# An antibody Fv against a Pecentumvirus DUF3268 protein

The starting design was an antibody Fv set against the DUF3268 domain-containing protein of Pecentumvirus, with its heavy-chain loops over an acidic, largely helical surface. All structures and outcomes here were computed, and nothing was measured at the bench.

Target: MKKEIPTKCPLCKGDVKYTSNANLYGKEYGNGMCYMCTSCRASSGVVSLSSREPSSTISDKSMKILKKACYGLLDQASRSCHTDQDDIMEQLAVLMKVSVDDLFNWLTKGELLKATAILSDSDNFRRATNSNKRKFYGY

Starting design: VH: EVQLVESGGGLVQPGGSLRLSCAASGFVFIKRRMNWVRQAPGKGLEWVSWIELIGSYSYYADSVKGRFTISRDNAKNSLSLQMNSLRDEDTAVYYCARTYLYLGQRGLDVWGQGTTVTVSS VL: DIQMTQSPSSVSASVGDRVTITCRASQGISNYLAWYQQKPGKAPKFLIYAASILASGVPSRFSGSGSGTDFTLTISSLQPEDFATYYCLQSYDSSETFGGGTKVEIK

Modelled complex:
Amino acid sequence: MKKEIPTKCPLCKGDVKYTSNANLYGKEYGNGMCYMCTSCRASSGVVSLSSREPSSTISDKSMKILKKACYGLLDQASRSCHTDQDDIMEQLAVLMKVSVDDLFNWLTKGELLKATAILSDSDNFRRATNSNKRKFYGY
Amino acid sequence: EVQLVESGGGLVQPGGSLRLSCAASGFVFIKRRMNWVRQAPGKGLEWVSWIELIGSYSYYADSVKGRFTISRDNAKNSLSLQMNSLRDEDTAVYYCARTYLYLGQRGLDVWGQGTTVTVSS
Amino acid sequence: DIQMTQSPSSVSASVGDRVTITCRASQGISNYLAWYQQKPGKAPKFLIYAASILASGVPSRFSGSGSGTDFTLTISSLQPEDFATYYCLQSYDSSETFGGGTKVEIK
Repeated sequence: MKKEIPTKCPLCKGDVKYTSNANLYGKEYGNGMCYMCTSCRASSGVVSLSSREPSSTISDKSMKILKKACYGLLDQASRSCHTDQDDIMEQLAVLMKVSVDDLFNWLTKGELLKATAILSDSDNFRRATNSNKRKFYGY
Repeated sequence: EVQLVESGGGLVQPGGSLRLSCAASGFVFIKRRMNWVRQAPGKGLEWVSWIELIGSYSYYADSVKGRFTISRDNAKNSLSLQMNSLRDEDTAVYYCARTYLYLGQRGLDVWGQGTTVTVSS
Repeated sequence: DIQMTQSPSSVSASVGDRVTITCRASQGISNYLAWYQQKPGKAPKFLIYAASILASGVPSRFSGSGSGTDFTLTISSLQPEDFATYYCLQSYDSSETFGGGTKVEIK
């Protein structure tokens, strides 16, 4: 929300343009707009068309793959600990010493790798003792 | 400015189907659990369903279980409720609502204006 | 499911009065309780979470208390804009449950 509008790509130093996300994906998704580097095509989404606030750091394909992996690992950790996905995200933020608001969109590639490592070991998280939570997650 | 806008309400016969939609803007949609809450005319609030961040889990009130399906499309910032086998008692205003979580504590912090479903023979 | 019982179902009060609304859970829910205000024809407004913490922008005349099974919402000095129906919601269980509501009427 307080993040600056990107004008330079942090990965390759190219110019960043506010443009249709069809230029990136071949068809429009979501609200249809993105910030895209004109040199390396790394990109960020947009929170809303009125604010034009970026939804993430300018990210390349490997960072986007890592973000998707983090959500998959989040689901696995939630199942292993018998607690909700957003509870695991709060615990992860504490372990990484970042704001929960920065997960995962505002992380560097190194921080994304650290997040995958922490999420891959469910012993890092507080397990639910509530029997209703255990029944809900199908244990 | 965070907004939730419901659509898809209308008049339907008992046994019929409707699909409700909720368009979300002003926040990172995948980071929030999403909910449907309904209110029958002159009655109190009834929680209907929620869906987790990536859509892998959902939970339903017993009154709608097996008939309603909640879903989300995180690429399109949309929440949906597929309502099948509709009954007279499903007549209500249906609200889309976003979950707030802070230090393990929850609330429904943002609500849409609602969309009206009328089930009448 | 956890049943939430609100009382009273309605109350008539004058501007400046102290109004207390109660919510009782059918089992212990720790502090996993929120309060909402709803005016006629409008969506509910988030008032309180964690039983006692005011949501952003909520006037300080609202307060909440309780833990376990018994919870209260208090309006210390009722204002004309507080005419509304108030609901509690438990989020301890995956099947979230509203109370039946309390209508506050201004005399």

Binder residues carry H: (heavy) or L: (light), and target residues have no prefix. Numbering is sequential along each chain.

H:I30 and H:I54 rested on Y71, while H:K31 reached the backbone around V100. H:E52, H:L53 and H:S56 gathered around Q85. H:R33 formed a salt bridge with D84, H:R106 did so with D84, D86 and D87, and the CDR-H3 backbone hydrogen-bonded to E90. Each step mutated the baseline, meaning the best design so far.

## CDR-H2 and its neighbours

Step 1 combined H:I54→F with H:L103→S. The isoleucine had lain against Y71 and D75, and the leucine's backbone had bonded to E90. The pair was predicted to be severely deleterious and was dropped. No reliable binding pose emerged, so contacts could not show which mutation was responsible.

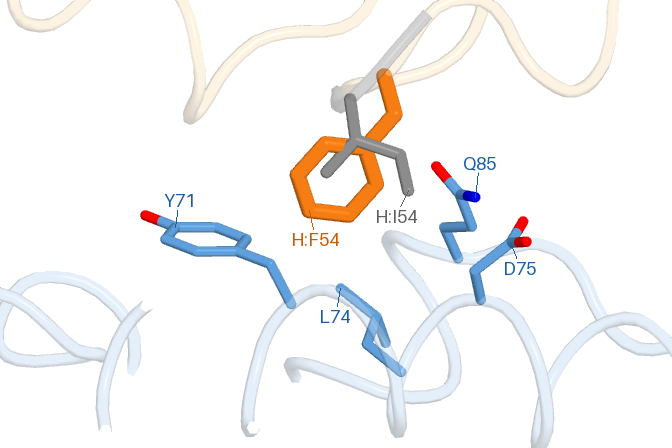
H:I54→F beside Y71, L74, D75 and Q85, with the old side chain gray, the new one orange and target residues blue. These views use one predicted model apiece and draw its polar contacts as dashes; the text follows the consensus of the predictions, so the two can differ.

Step 2 made H:K31→D and H:L53→N. The lysine had hydrogen-bonded to the backbones of V100, D101 and L103, and the leucine's backbone to Q85. This variant greatly underperformed in silico and could not be placed with confidence. Aspartate cannot donate hydrogen bonds to backbone carbonyls and may have been repelled by D101, though either mutation could have done the damage.

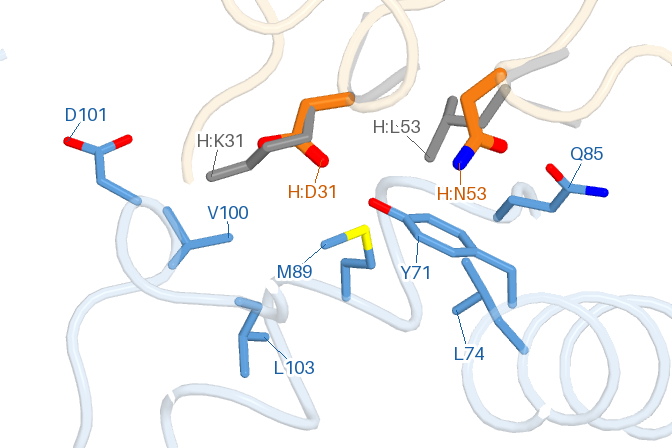
H:K31→D and H:L53→N laid onto the earlier pose, with Y71, Q85, M89, V100, D101 and L103.

Step 3 tried H:E52→L and H:Y59→D. The glutamate had touched Q85 and bonded to its backbone, close to the like charges of D84 and D86. The tyrosine had no consistent partner. The mutations were expected to reduce affinity sharply, and the pose was uncertain. Losing a polar contact, or adding an acid elsewhere, may have outweighed any relief from repulsion.

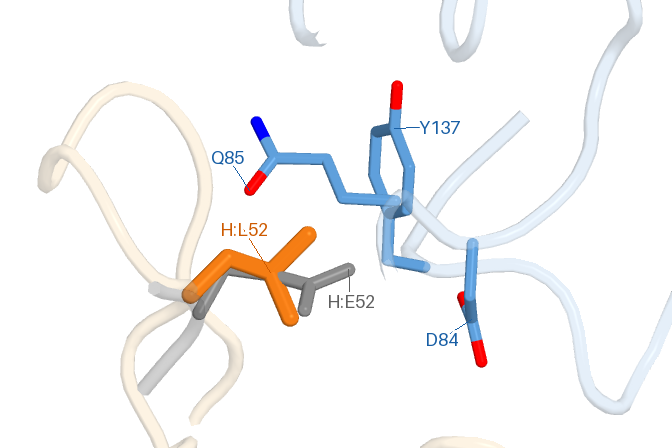
H:E52→L near D84, Q85 and Y137.

## CDR-H1 and CDR-H3

Step 4 paired H:K31→N with H:G104→R. The lysine had held the backbones of V100, D101 and L103, and the glycine's backbone had bonded to E90. The pair was predicted to be beneficial and became the baseline. In a shifted pose, H:N31 hydrogen-bonded to Y71 and the L103 backbone. H:R104 kept the E90 bond and formed a salt bridge with D87, although it lay near the positive R126. Either the amide's bonds or the added charge pairing could explain the gain.

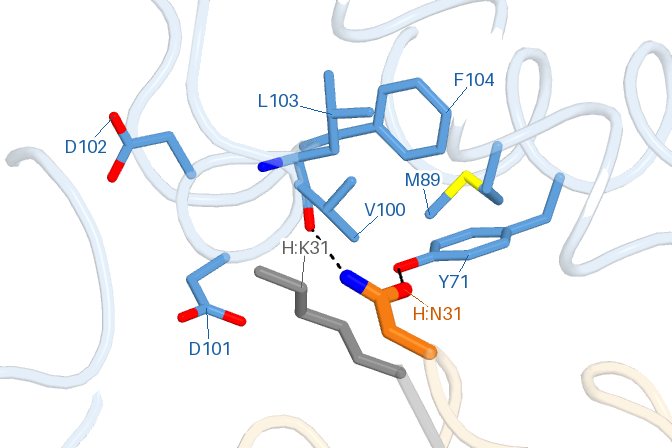
H:K31→N among Y71, M89 and the stretch from V100 to F104.

Step 5 introduced H:V28→F and H:L101→H. The valine had only grazed D101 and L103, while the leucine had rested on D86 and E90. The variant underperformed in silico and was set aside. H:F28 met S55 and W106, and H:H101 touched D86, D87 and E90. These broader contacts did not explain the loss.

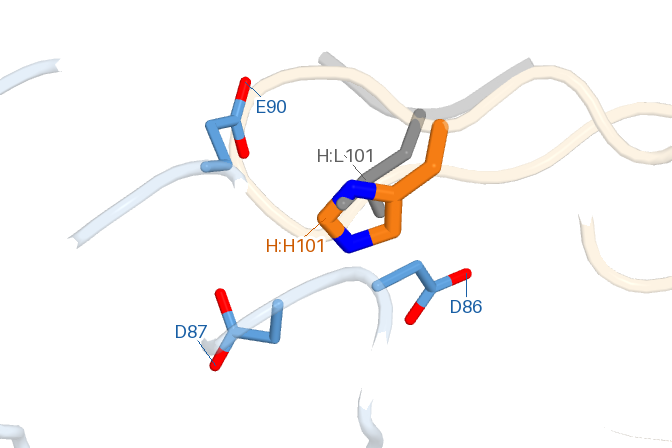
H:L101→H beside D86, D87 and E90.

## Around D84 and Q85

Step 6 made H:R33→Y and H:S56→V, replacing a salt bridge to D84 and hydrogen bonds to D75 and Q85. It was predicted to be very harmful, and no dependable pose remained. Tyrosine lacks the charge and valine the hydroxyl, so both plausibly suited this polar surface poorly.

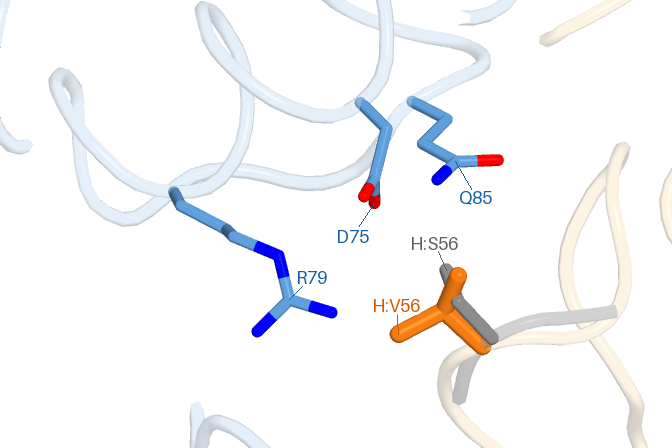
H:S56→V laid onto the earlier pose, with D75, R79 and Q85.

Step 7 tested H:L53→K and H:S58→F. The leucine had nestled against Q85, D86 and M89, with its backbone bonded to Q85. The serine had no lasting contact. The pair was expected to reduce affinity and was not kept. The pose moved: H:K53 paired with D86 and still touched M89, H:F58 found no partner, and H:W50 and H:E52 reached Y137. Position H:53 lost Q85, however, and H:L101 traded E90 for V100, which may have cost more than the salt bridge returned.

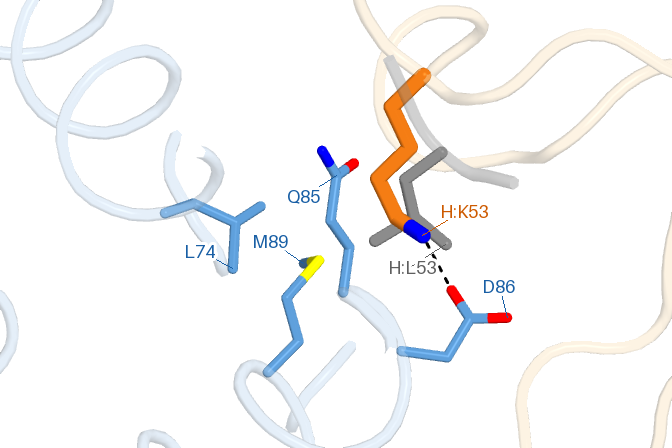
H:L53→K with L74, Q85, D86 and M89.

Step 8 combined H:E52→D with L:S94→Y. The glutamate had touched and hydrogen-bonded to Q85, and the serine had brushed K133 and K135. This design outperformed the baseline in silico and replaced it. L:Y94 bonded to D84 and lay against D84, F136 and Y137. H:D52 stayed on Q85 and bonded to Y137, despite nearby D86. Engaging the target's C-terminal loop probably helped, and both mutations took part.

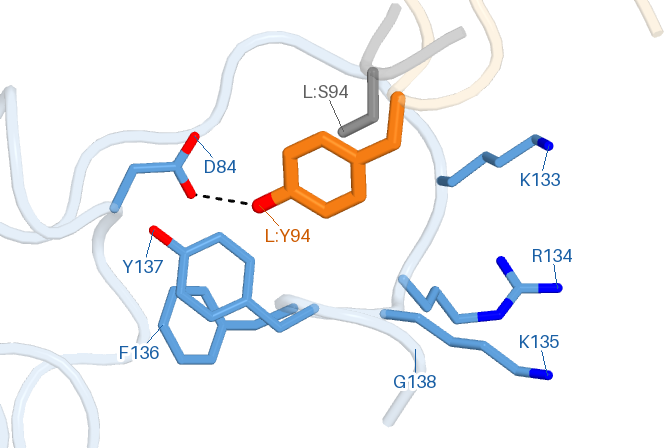
L:S94→Y with D84 and the stretch from K133 to G138.

## The flanks near D101 and Y137

Step 9 made H:V28→T and H:Y57→S. The valine had skimmed D101 and L103, and the tyrosine had leaned on Y137. The result was predicted to be neutral, so the baseline stood. As the pose shifted, H:T28 bonded to the D101 backbone, H:R32 paired with D101, and H:D52 bonded to Q85. Neither H:S57 nor L:Y94 packed against Y137, so gains and losses may have cancelled.

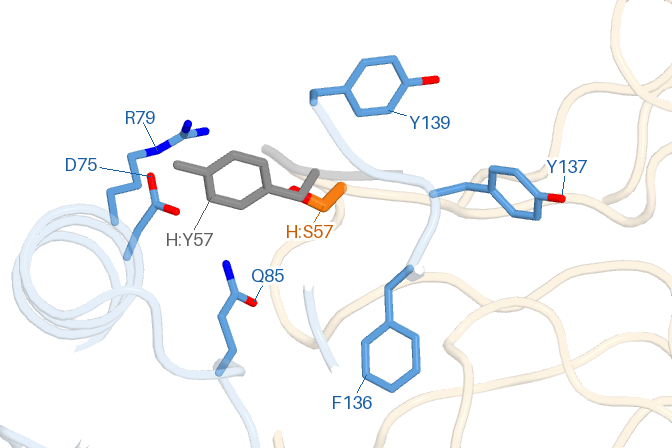
H:Y57→S near D75, R79, Q85, F136, Y137 and Y139.

Step 10 joined the reversion H:N31→K to L:Y32→N. The asparagine had bonded to Y71 and the backbones of V100 and L103, whereas the tyrosine had no stable contact. The combination was predicted to be deleterious. In an altered pose, H:K31 touched M89 and L103 and regained its original backbone bonds, but lacked the Y71 bond. L:N32 stayed unengaged. This suggested a preference for asparagine at H:31, without excluding an indirect light-chain effect.

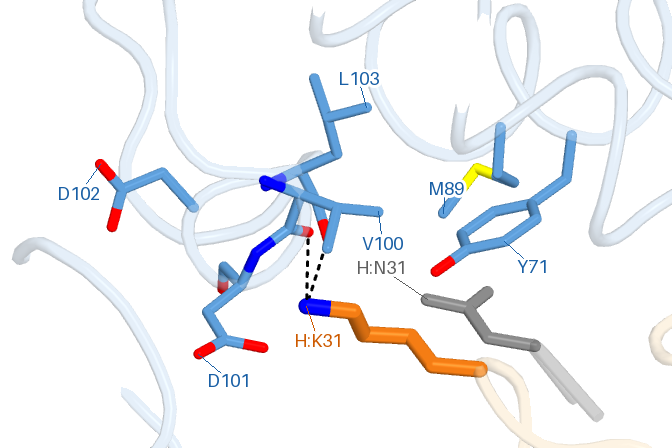
H:N31→K with Y71, M89 and the stretch from V100 to L103.

## CDR-H2 and CDR-H3 along the acidic helix

Step 11 tried H:W50→Y and H:L101→K. The tryptophan had pressed on Y137, and the leucine on D86 and E90. In silico the variant underperformed by a wide margin. With no trustworthy pose, the cause remained open, though weaker packing on Y137 was one possibility.

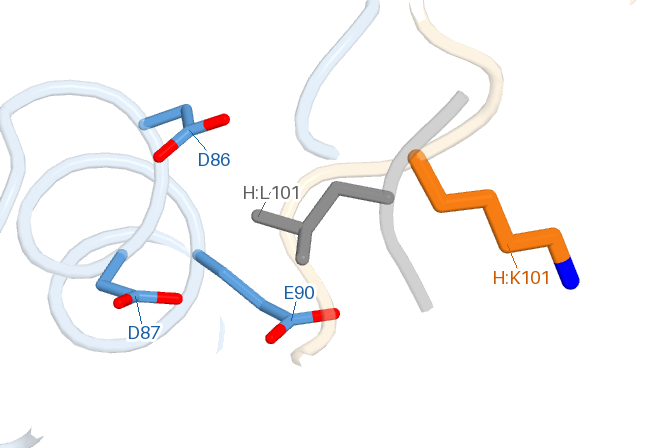
H:L101→K laid onto the earlier pose, with D86, D87 and E90.

Step 12 made H:L53→N and H:Y102→W. The leucine had contacted Q85, D86 and M89, and the tyrosine had scarcely reached E90. The pair was expected to reduce affinity greatly, and its placement was unresolved. Asparagine at H:53 had also featured in step 2, hinting that this site needed a hydrophobic side chain, although it was never changed alone.

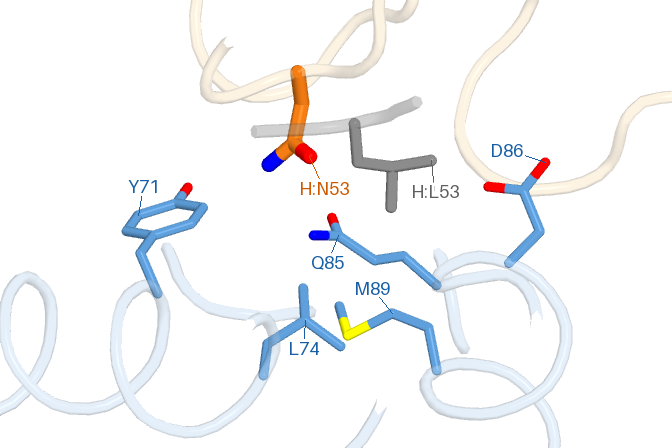
H:L53→N among Y71, L74, Q85, D86 and M89.

Step 13 paired H:L101→R with L:Y32→N. The leucine had covered D86 and E90, and the tyrosine had no regular partner. The mutations were predicted to be harmless but no improvement, and were not kept. H:R101 formed salt bridges with D86 and D87, H:R32 paired with D101, and H:I54 reached L74. Perhaps offsetting this, position H:101 left E90, H:S56 lost its D75 bond, and H:D52 approached the like-charged D84.

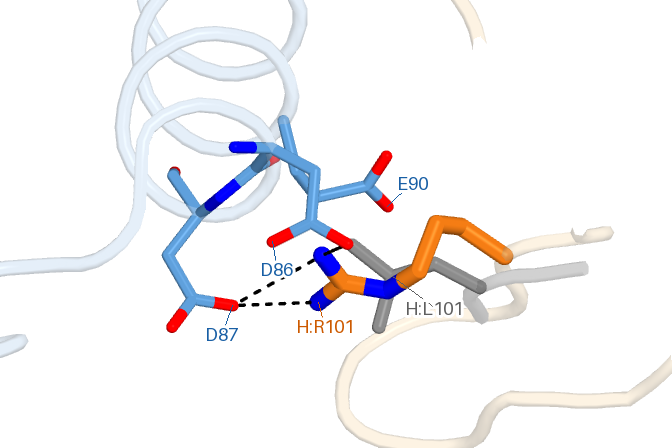
H:L101→R facing D86, D87 and E90.

Step 14 introduced H:I54→Y and H:L101→V. The isoleucine had touched Y71 and D75, with its backbone bonded to Q85, and the leucine had sat on D86 and E90. The pair was expected to enhance affinity and became the baseline. H:Y54 spread across Y71, L74, D75 and Q85 and bonded to the Y71 backbone, while H:V101 kept the leucine's partners. CDR-H1 gained packing on D86, V100 and D101, although H:S56 lost D75 and L:Y94 lost F136. A broad ring able to hydrogen-bond probably suited this helix. Phenylalanine in step 1 had come with a different second mutation, so the hydroxyl's role remained unproven.

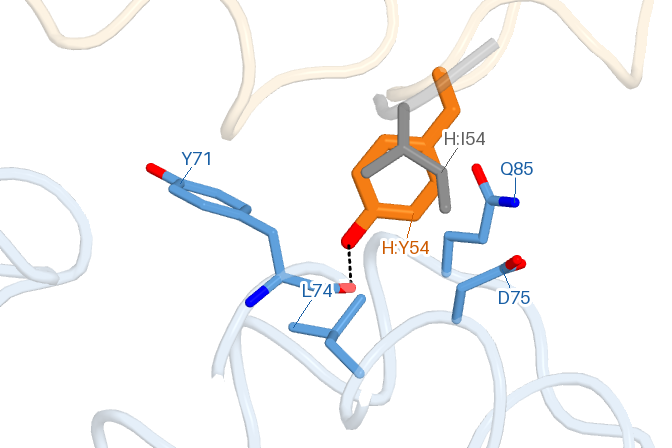
H:I54→Y against Y71, L74, D75 and Q85.

## CDR-H1 and the loops around D86

Step 15 made H:R33→A and H:S56→G. The arginine had formed salt bridges with D84 and D86, while the serine had only light contact with R79 and Q85. The change was predicted to be highly deleterious. H:A33 merely touched D86, and H:G56 grazed Q85. H:W50 and H:D52 left Y137 for the D84 to D86 stretch. As in step 6, removing the positive charge was the likeliest cause, though H:S56 changed both times.

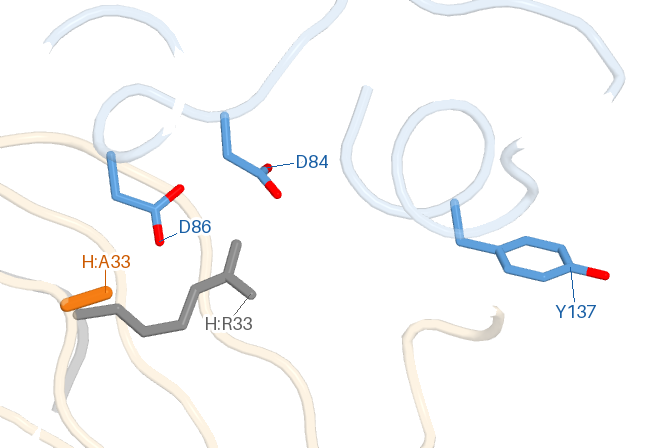
H:R33→A with D84, D86 and Y137.

Step 16 combined H:V28→K with H:V101→Y. H:V28 had touched D101 and bonded to it through its own backbone, and H:V101 had rested on D86 and E90. The variant underperformed heavily in silico. In a displaced pose, H:K28 only brushed Y71, L103 and N105, and H:Y101 kept D86 alone. H:N31 lost its packing on V100, H:W50 its packing on Y137, and H:D52 its Y137 bond. The larger side chains may have pushed the binder out of register.

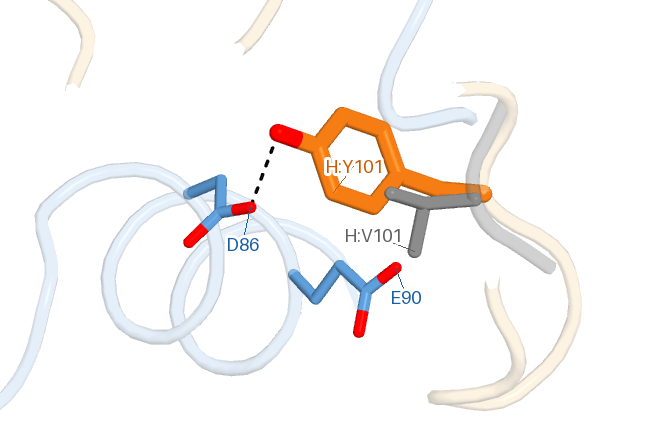
H:V101→Y with D86 and E90, the old binder laid onto the new pose.

## The whole interface

The best design came from step 14 and far outperformed the start in silico. It carried H:K31→N, H:E52→D, H:I54→Y, H:L101→V, H:G104→R and L:S94→Y, and its interface was modelled with confidence.

Final design: VH: EVQLVESGGGLVQPGGSLRLSCAASGFVFINRRMNWVRQAPGKGLEWVSWIDLYGSYSYYADSVKGRFTISRDNAKNSLSLQMNSLRDEDTAVYYCARTYVYLRQRGLDVWGQGTTVTVSS VL: DIQMTQSPSSVSASVGDRVTITCRASQGISNYLAWYQQKPGKAPKFLIYAASILASGVPSRFSGSGSGTDFTLTISSLQPEDFATYYCLQSYDYSETFGGGTKVEIK

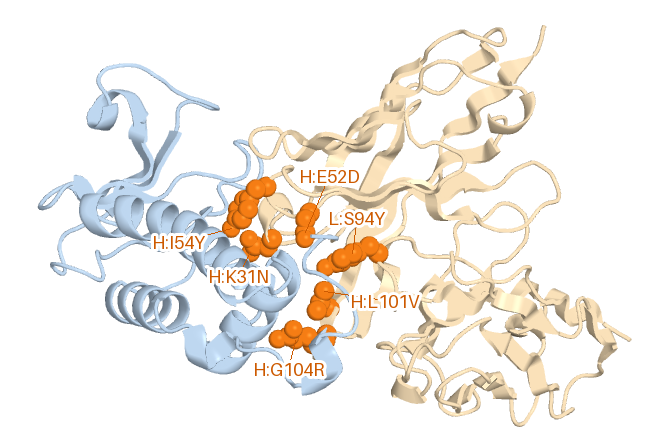
The final complex, with the target pale blue, the binder pale orange and side chains that differ from the start as orange spheres.

The predictions favored arginines facing the acidic D84, D86 and D87: H:R33 and H:R106 for salt bridges, with H:R104 lying against D87. Around them they favored a small amide at H:31 for Y71 and the nearby backbone, leucine at H:53 against Q85 and M89, and tyrosine at H:54 along the Y71 helix. A compact aliphatic residue suited H:101, where arginine also appeared tolerable. Y137 was best surrounded by the aromatics H:W50, H:Y57, H:Y59 and L:Y94, with H:D52 supplying a hydrogen bond.

Because mutations came in pairs, these preferences were inferences. The predictions disfavored designs that removed H:R33, made H:53 polar, put an acid at H:31 or placed a ring at H:101. Adding positive charge was not enough either: every variant that introduced a lysine underperformed in silico.